User: Which surface of the target does this antibody Fv cover? The target is ATP synthase subunit delta from an Acidobacteriota bacterium.

Target: MIRRFARPYARAIMDVTGSPEKAGNIRVELTRFEQTRRAAGDLQEMYANPGIEVDSKISVTKSIAKRLELSETTVKVLEVLIRNRRINDLDSVVDALAAMIRQATGTLAAQVRTAHRLTDQELKTLRRLLEEKFARKVELEVSVDPGLLGGFVAKVESEVYDASVAGKINKFRESLM

Starting binder: VH: QVQLVQSGAEVKKPGSSVKVSCKASGGRVILSKVSWVRQAPGQGLEWMGWIVIFFSQTNYAQKFQGRVIITADESSNTAYMELNSLKSEDTAVYYCAKDFRSSYSFSDDDDDDDEVIWGQGTMVTVSS VL: DIVLTQTPLSLPVSLGDQASISCRSSQSLLDSNGNTYLHWYLQKPGQSPKLLIYKVSNRYSGVPDRFSGSGSGTDFTLKISRVEAEDLGVYFCSQTNRNQPTTFGAGTKLELK

The predicted pose of the binder on its target:
């Protein structure tokens, strides 16, 4: 779900970069920063601590950005989030940006629930099949749901494609009629 | 409610410059695209460019490249438009506008949050 | 730049008449995301423009339902079902397609006969 507060940030990034391709570069850089922040307990504590001054948080952020070779635009986004006390919600901003890029490029989000983790080749095959069916690029959002017993269920917009064990059992039952 | 309040009318000589201010009050517009649009007497509307205030990122209409400078002061929530090398054909009312008409939006966005706000306009007269 | 051509440039009416204003674009305004970024404004003398219709057919907040917009691709229409005195003024179409300079139609003056 795209958080409401994050939408203005995503739109501003799209506006200043001028294209979904350039905005995609900012999304990748913000993701790299978020992964760095989450990987270090000390960083998480620093950003979460209201007793630490904004300028100190920005100084640390610029040091990390230099090591990660982040663009000036990405650093400015991070500064805006820090000044508005939203840096701990960076993942929500990244999610909103990714969704806005997909909408701008006509890319479909396919929500895939699987009984077991899919291999990279299975994911590639599924993406290609969905792209062929819808004549649009598709990004897969995969989650594991052991309750499916086997197979997968893919949802694209309002359409559901059920290749689960439950769906196969129902097709077999219909064949006995 | 956000309002856009512009600086007062100006009379200028050809060859000079003018700088019009646009201050947002009743809210902040730092993440919004703020456009500058002019209208010569008896003429239609002409877009000059926009700025996203916090990033100081601008986009200029080709006609005004090299003559217009759009800037912002984030701390005062104010955008500025400077037009150089004025000519009599630059006589116009100059508007700033917060325009939600970005082509980047979500299908479930609340239309009530998409405010379109125009400043009151600033008459600039260039007389020789 | 995308050119917007309005017709007519002047539209004399009597109060209570239906009015129809056309806007034609030099190229399709349909975006790859399925949206069409064509808007309608009303400007009264001495005032800044006021938004009436956005994205072809959506009435802006506070706009009476006697205003309606329609069209697709390159051809768009604003209709006023029953003209009132407060509706007199100059109507502009405008486009805000991505990666394009904003452009405006030349305007249609709605005036009493």
């Amino acid at each position: 779900m795209i958080r409401r507060f994050a939408r203005p940030y995503a739109r501003a990034i799209m506006d200043v970069t001028g294209s979904p391709e350039k905005a995609g570069n900012i999304r990748v850089e913000l993701t790299r920063f978020e992964q760095t922040r989450r990987a270090a307990g000390d960083l998480q504590e620093m950003y979460a601590n209201p007793g630490i001054e904004v300028d100190s948080k920005i100084s640390v952020t610029k040091s990390i950005a230099k090591r990660l070779e982040l663009s000036e635009t990405t650093v400015k986004v991070l500064e805006v989030l820090i000044r508005n006390r939203r840096i701990n919600d960076l993942d929500s901003v990244v999610d909103a940006l990714a969704a806005m890029i997909r909408q701008a490029t006509g890319t479909l989000a396919a929500q895939v629930r699987t009984a077991h983790r899919l291999t990279d080749q299975e994911l590639k095959t599924l993406r290609r099949l969905l792209e062929e069916k819808f004549a649009r690029k598709v990004e897969l959002e995969v989650s594991v749901d052991p309750g499916l017993l086997g197979g997968f269920v893919a949802k694209v917009e309002s359409e559901v494609y059920d290749a689960s064990v439950a769906g196969k059992i129902n097709k077999f039952r219909e064949s006995l009629m | 409610q956000v309002q856009l309040v512009q600086s007062g009318a100006e009379v200028k000589k050809p060859g000079s410059s003018v700088k019009v201010s646009c201050k947002a009050s009743g809210g902040r517009v730092i993440l919004s695209k703020v456009s500058w649009v002019r209208q010569a007497p008896g003429q239609g509307l002409e877009w000059m460019g926009w700025i996203v205030i916090f990033f100081s990122q601008t986009n200029y209409a080709q006609k005004f490249q090299g003559r217009v400078i759009i800037t912002a002061d984030e701390s005062s929530n104010t955008a500025y438009m400077e037009l150089n090398s004025l000519k009599s054909e630059d006589t116009a009312v100059y508007y700033c506008a917060k325009d939600f008409r970005s082509s980047y939006s979500f299908s479930d966005d609340d239309d009530d949050d998409d405010e379109v706000i125009w400043g009151q306009g600033t008459m600039v007269t260039v007389s020789s | 730049d995308i050119v917007l051509t309005q017709t007519p440039l002047s539209l004399p009416v009597s109060l209570g008449d239906q009015a129809s204003i056309s806007c034609r674009s030099s190229q399709s305004l349909l975006d790859s995301n399925g949206n069409t970024y064509l808007h309608w404004y009303l400007q009264k003398p001495g005032q800044s423009p006021k938004l009436l219709i956005y994205k072809v057919s959506n009435r802006y907040s506070g706009v009476p339902d006697r205003f309606s917009g329609s069209g697709s691709g390159t051809d768009f229409t604003l209709k006023i079902s029953r003209v009132e005195a407060e509706d007199l003024g100059v109507y502009f179409c405008s486009q805000t397609n991505r990666n394009q300079p904003t452009t405006f139609g030349a305007g249609t003056k709605l005036e009493l006969k």

Advisor: It covers a mostly helical face, where hydrophobic residues such as Val16, Val80 and Met100 lie among basic ones such as Arg4, Arg7 and Lys76. Binder residues carry H: or L: for heavy or light chain, target residues have no prefix, and numbering is sequential along each chain. Every structure, gain and loss here is a computational estimate, not a measurement. Each variant is compared with the parent, the best design so far.

User: What's the verdict on L:Asp31→His?

Advisor: Strongly unfavourable, with much weaker predicted binding. This CDR-L1 aspartate has no stable contact with the target, and the variant cannot be placed reliably, so contacts don't explain the loss.

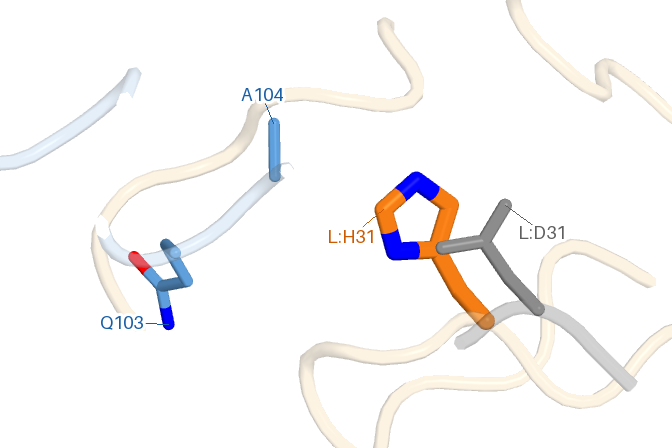
L:Asp31→His near target Gln103 and Ala104, with the old side chain gray, the new one orange and target residues blue. Dashes in these pictures mark polar contacts in a single prediction; some don't hold up in repeat predictions, and the text doesn't count them.

User: Were the binder to carry H:Phe100→Leu, how would it fare?

Advisor: It is predicted to do worse than the parent. H:Phe100, in CDR-H3, makes no lasting target contact, and the variant's pose is uncertain. The ring may support the loop's shape, but that is conjecture.

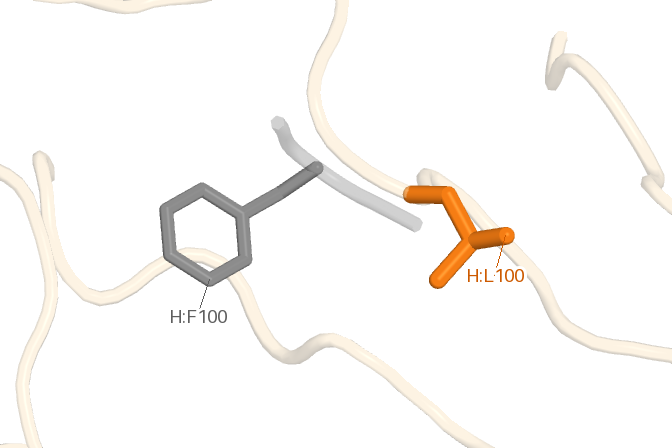
H:Phe100→Leu laid onto the parent's pose, with no target residue close enough to draw.

User: What do H:Asp113→Tyr and L:Arg98→Tyr together do to binding strength?

Advisor: Predicted strength decreases. In the parent, H:Asp113 in CDR-H3 forms a salt bridge with Arg4, while L:Arg98 in CDR-L3 only grazes Ala104. Tyrosine cannot supply that charge pairing, but with paired swaps and no dependable pose, neither can be singled out.

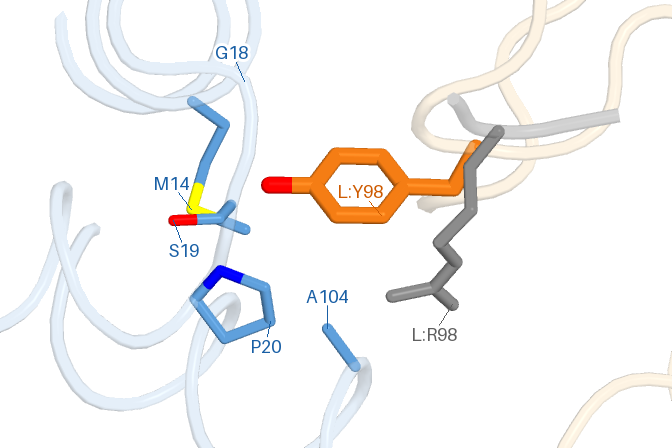
L:Arg98→Tyr with target Met14, Gly18, Ser19, Pro20 and Ala104.

User: What's the call on H:Tyr104→Ile with H:Phe106→Ala?

Advisor: Much weaker binding is predicted. Both rings belong to CDR-H3: H:Tyr104 rests against Met14, Met100 and Ala104, and H:Phe106 against Ile2, Arg7, Ala96, Ala99 and Met100. The variant has no trustworthy pose, but shrinking both side chains plausibly leaves this largely hydrophobic patch poorly covered.

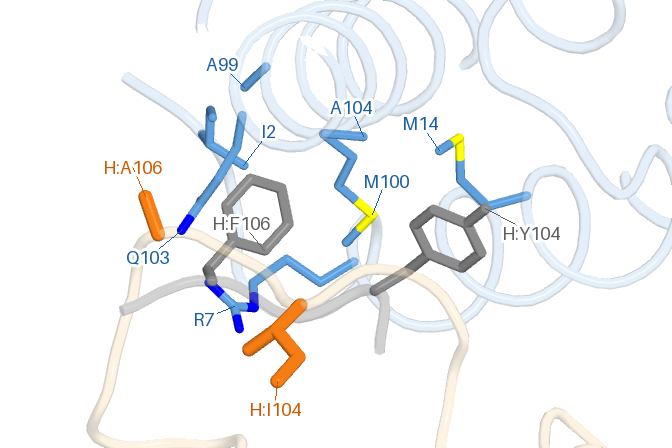
H:Tyr104→Ile and H:Phe106→Ala with target Ile2, Arg7, Met14, Ala99, Met100, Gln103 and Ala104.

User: How would the binder fare with H:Phe106→Trp?

Advisor: Worse than the parent, by prediction. The new contacts are unresolved. Tryptophan remains aromatic but is bulkier, and may not fit the space phenylalanine occupies among Ile2, Ala99 and Met100.

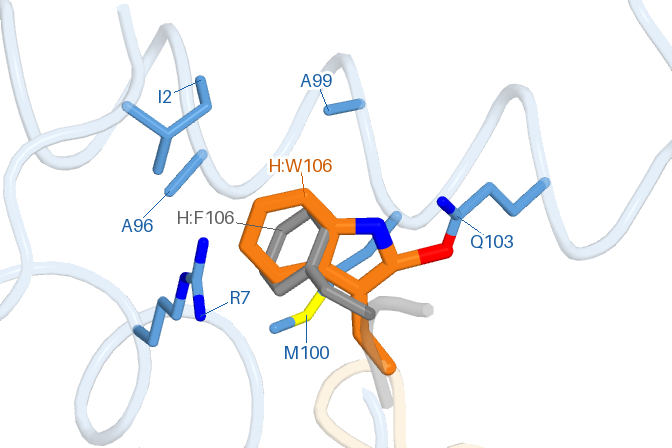
H:Phe106→Trp with target Ile2, Arg7, Ala96, Ala99, Met100 and Gln103.

User: What is the impact of H:Asp108→Glu?

Advisor: Computed binding strength falls. This CDR-H3 aspartate forms a salt bridge with Arg7. Glutamate keeps the charge but reaches farther, which may spoil the geometry, although the variant's placement is too uncertain to tell.

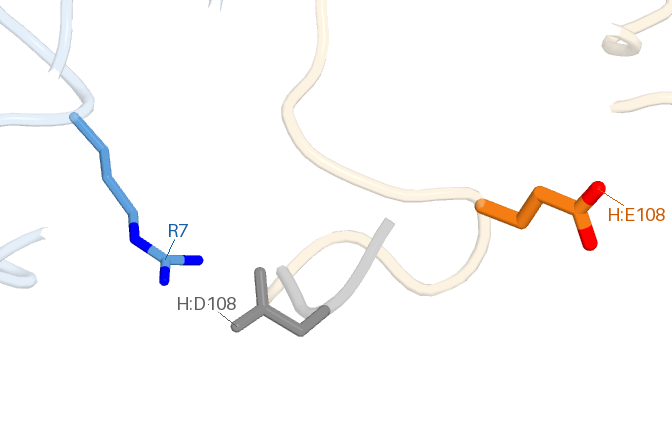
H:Asp108→Glu laid onto the parent's pose, beside target Arg7.

User: And the verdict on H:Phe55→Trp with H:Tyr104→Ile?

Advisor: Very unfavourable for predicted binding. H:Phe55, in CDR-H2, lies against Val16, Lys76 and Val77, while H:Tyr104 covers the methionine patch. No reliable pose emerges. Both variants containing H:Ile104 suffer badly, which casts suspicion on it, but neither isolates it.

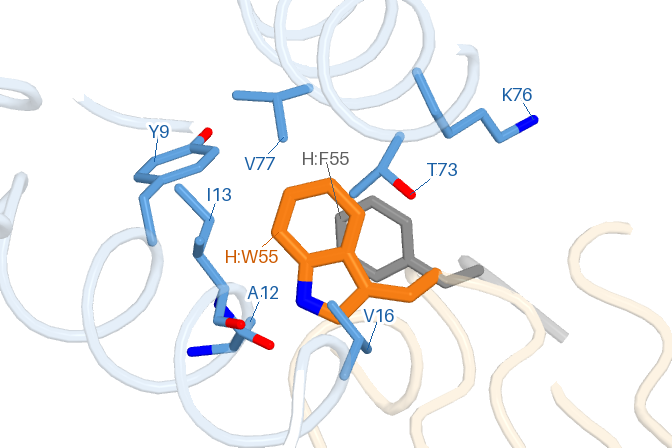
H:Phe55→Trp laid onto the parent's pose, with target Tyr9, Ala12, Ile13, Val16, Thr73, Lys76 and Val77.

User: Suppose the binder carries H:Phe54→Asp. How does it compare?

Advisor: It is predicted to bind far better, and becomes the new parent. The CDR-H2 phenylalanine leans on Lys76 and Val80. Aspartate only brushes Val80, while neighbouring H:Phe55 gains contact with that valine. A small acidic residue may suit a region bordered by Lys76 and Arg83 and leave room for the adjacent ring, though H:Asp54 shows no salt bridge.

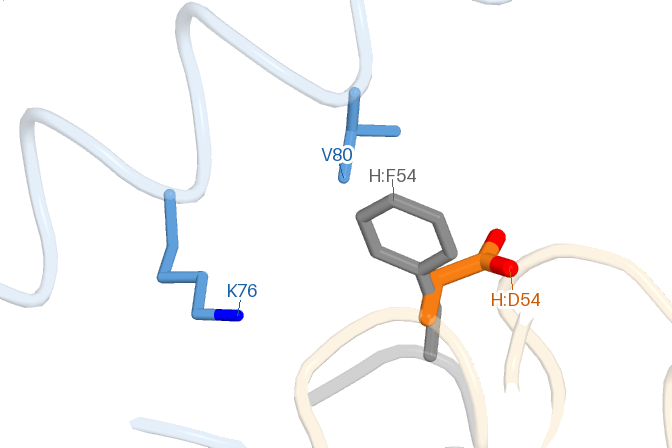
H:Phe54→Asp with target Lys76 and Val80.

User: How do H:Asp54→Asn and H:Phe106→Tyr affect binding?

Advisor: Modelled strength decreases. H:Asn54 sits against Val80 and makes a backbone hydrogen bond with Lys76, but lacks the charge. H:Tyr106 keeps Ile2 and Ala99 while losing Arg7 and Met100, and L:Asn33 shifts from Gln103 to Ala104. Either swap could be responsible.

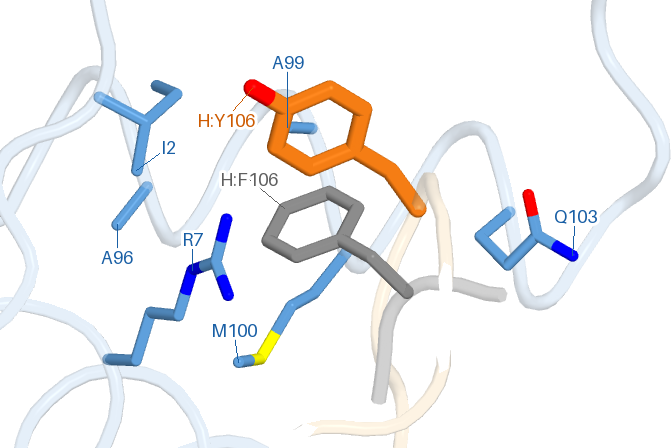
H:Phe106→Tyr with target Ile2, Arg7, Ala96, Ala99, Met100 and Gln103.

User: What's the verdict on H:Ser107→Asp with H:Asp110→Met?

Advisor: Favourable: predicted binding improves, and both swaps join H:Asp54 in the new parent. The old CDR-H3 residues just skim Gln103 and Arg4, respectively, and neither replacement holds a steady contact. Elsewhere, H:Asp54 gains a hydrogen bond to Asn84, H:Phe55 reaches Ala12, and H:Tyr104 gains a backbone hydrogen bond with Arg11, while L:Arg98 leaves Ala104. The benefit may come from reseating the loop, and neither swap can claim it alone.

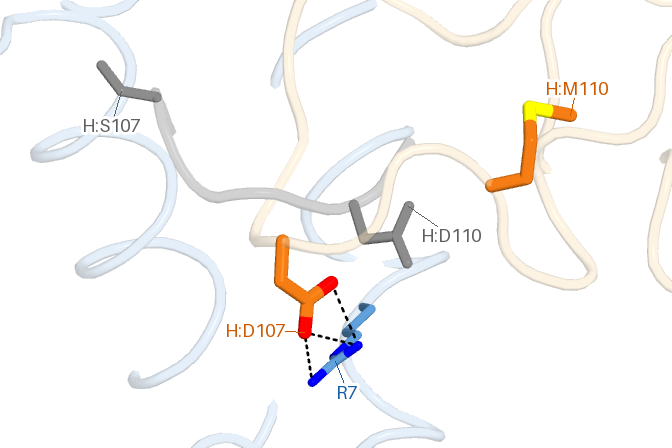
H:Asp110→Met and H:Ser107→Asp near target Arg7, with the old binder laid onto the new pose.

User: Were the binder to carry H:Tyr104→Asn, how would it do?

Advisor: It is expected to bind less well than the parent. Asparagine retains Met14 but loses Met100, Ala104 and the Arg11 hydrogen bond. The H:Asp54–Asn84 and H:Ser105–Gln103 hydrogen bonds also go, as does a salt bridge between framework H:Glu74 and Arg83. The broad ring seems to span the patch and steady the wider interface.

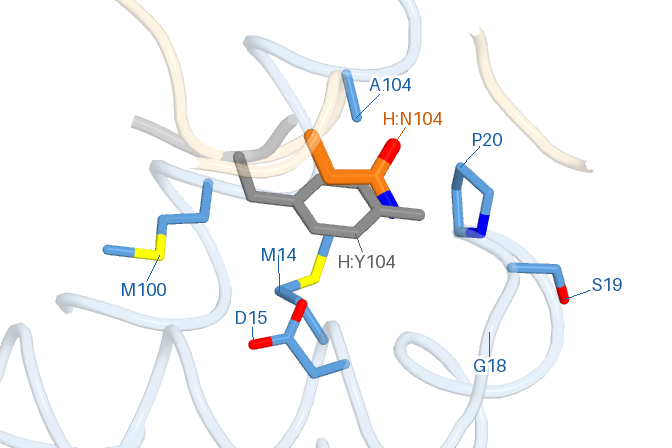
H:Tyr104→Asn with target Met14, Asp15, Gly18, Ser19, Pro20, Met100 and Ala104.

User: What does H:Asp54→Leu do to binding strength?

Advisor: It lowers it in the prediction. Leucine trades Val80 and the Asn84 hydrogen bond for Tyr9 and Ala12. H:Val52 reaches Ala12 and H:Phe55 reaches Ile13, but H:Leu31 loses Ala12 and H:Glu74 loses its salt bridges with Lys76 and Arg83. H:Arg101 also comes near the like-charged Arg11. The added hydrophobic contact apparently fails to repay the lost polar pairing.

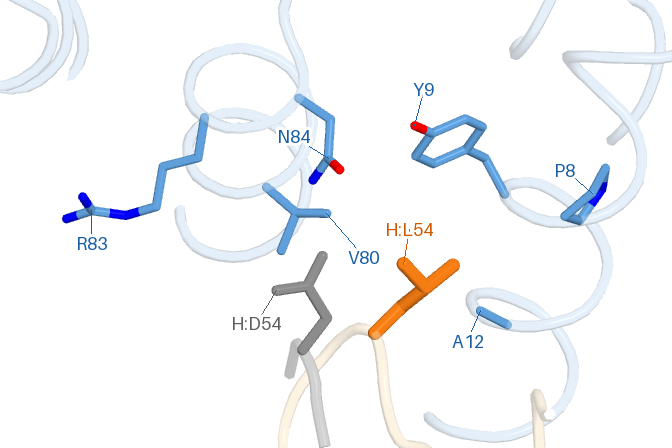
H:Asp54→Leu with target Pro8, Tyr9, Ala12, Val80, Arg83 and Asn84.

User: What's the verdict on combining H:Asp54→Leu and H:Tyr104→Asn?

Advisor: Predicted binding is far weaker. H:Leu54 touches Tyr9 and Val80 without bonding to Asn84, and H:Asn104 keeps none of tyrosine's contacts. H:Glu74 again loses its salt bridges, and gains such as H:Asp114 pairing with Arg7 do not compensate. Each swap is unfavourable alone, and the costs appear to accumulate.

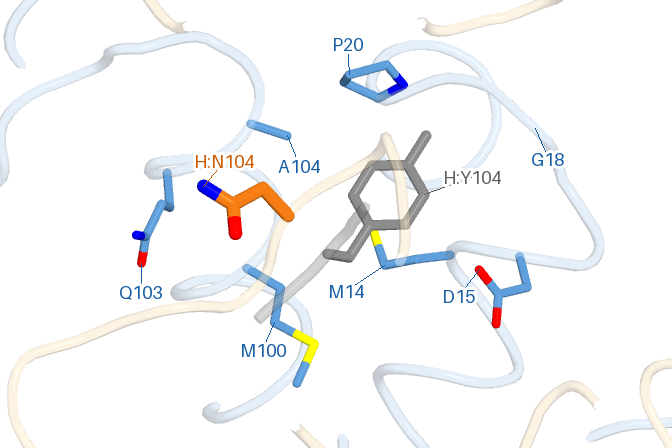
H:Tyr104→Asn with target Met14, Asp15, Gly18, Pro20, Met100, Gln103 and Ala104.

User: How would H:Phe106→Tyr fare on its own?

Advisor: Worse than the parent, in the model. Tyrosine keeps Arg7 and Met100 but loses Ile2 and Ala99, and the H:Tyr104 backbone bond with Arg11 disappears. Since tryptophan also falls short, the site seems to prefer phenylalanine's size and wholly nonpolar ring.

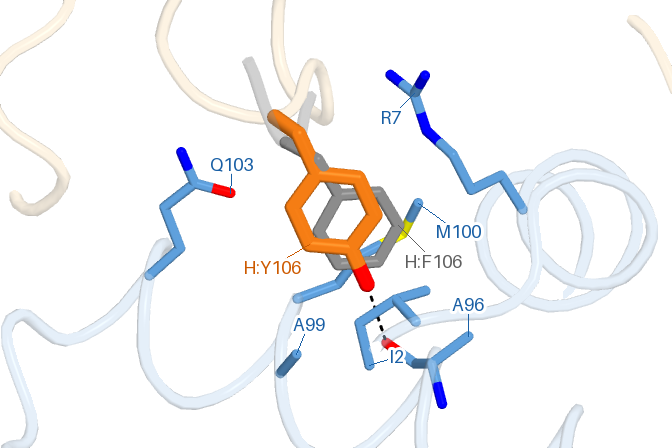
H:Phe106→Tyr with target Ile2, Arg7, Ala96, Ala99, Met100 and Gln103.

User: Which design comes out best, and what does this target want?

Advisor: The best carries H:Phe54→Asp, H:Ser107→Asp and H:Asp110→Met. It is predicted to bind far better than the start, with moderate confidence in its interface.

Final binder: VH: QVQLVQSGAEVKKPGSSVKVSCKASGGRVILSKVSWVRQAPGQGLEWMGWIVIDFSQTNYAQKFQGRVIITADESSNTAYMELNSLKSEDTAVYYCAKDFRSSYSFDDDMDDDDEVIWGQGTMVTVSS VL: DIVLTQTPLSLPVSLGDQASISCRSSQSLLDSNGNTYLHWYLQKPGQSPKLLIYKVSNRYSGVPDRFSGSGSGTDFTLKISRVEAEDLGVYFCSQTNRNQPTTFGAGTKLELK

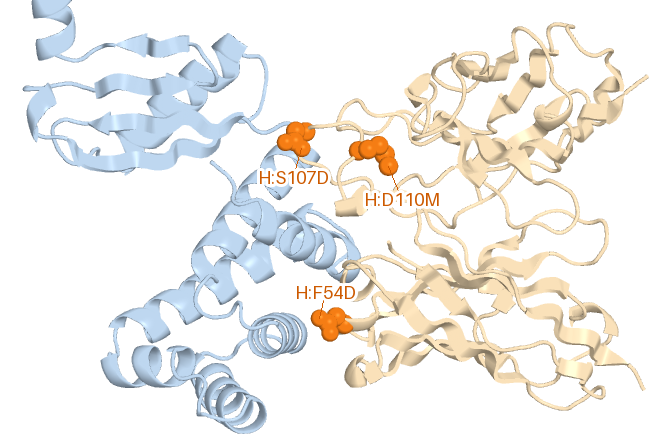
The whole final complex, with the target pale blue, the binder pale orange and side chains that differ from the start as orange spheres.

The predictions favor tyrosine at H:104 and phenylalanine at H:106, covering the patch around Met14, Ala99 and Met100. In CDR-H2 they favor a small acidic residue at H:54 near Asn84, beside H:Phe55 on Ala12, Val16, Val77 and Val80. H:Leu31 adds hydrophobic contact with Pro8, Tyr9 and Ala12, while H:Glu74 pairs with Lys76 and Arg83, and H:Asp113 now pairs with Arg11, though none of these is tested alone. H:Asp107 and H:Met110 are supported only as a pair.

The predictions argue against shrinking H:Tyr104, putting tyrosine or tryptophan at H:106, placing a bulky hydrophobe at H:54, or lengthening H:Asp108. Residues without steady contacts also deserve caution, since swaps at L:Asp31 and H:Phe100 both weaken predicted binding.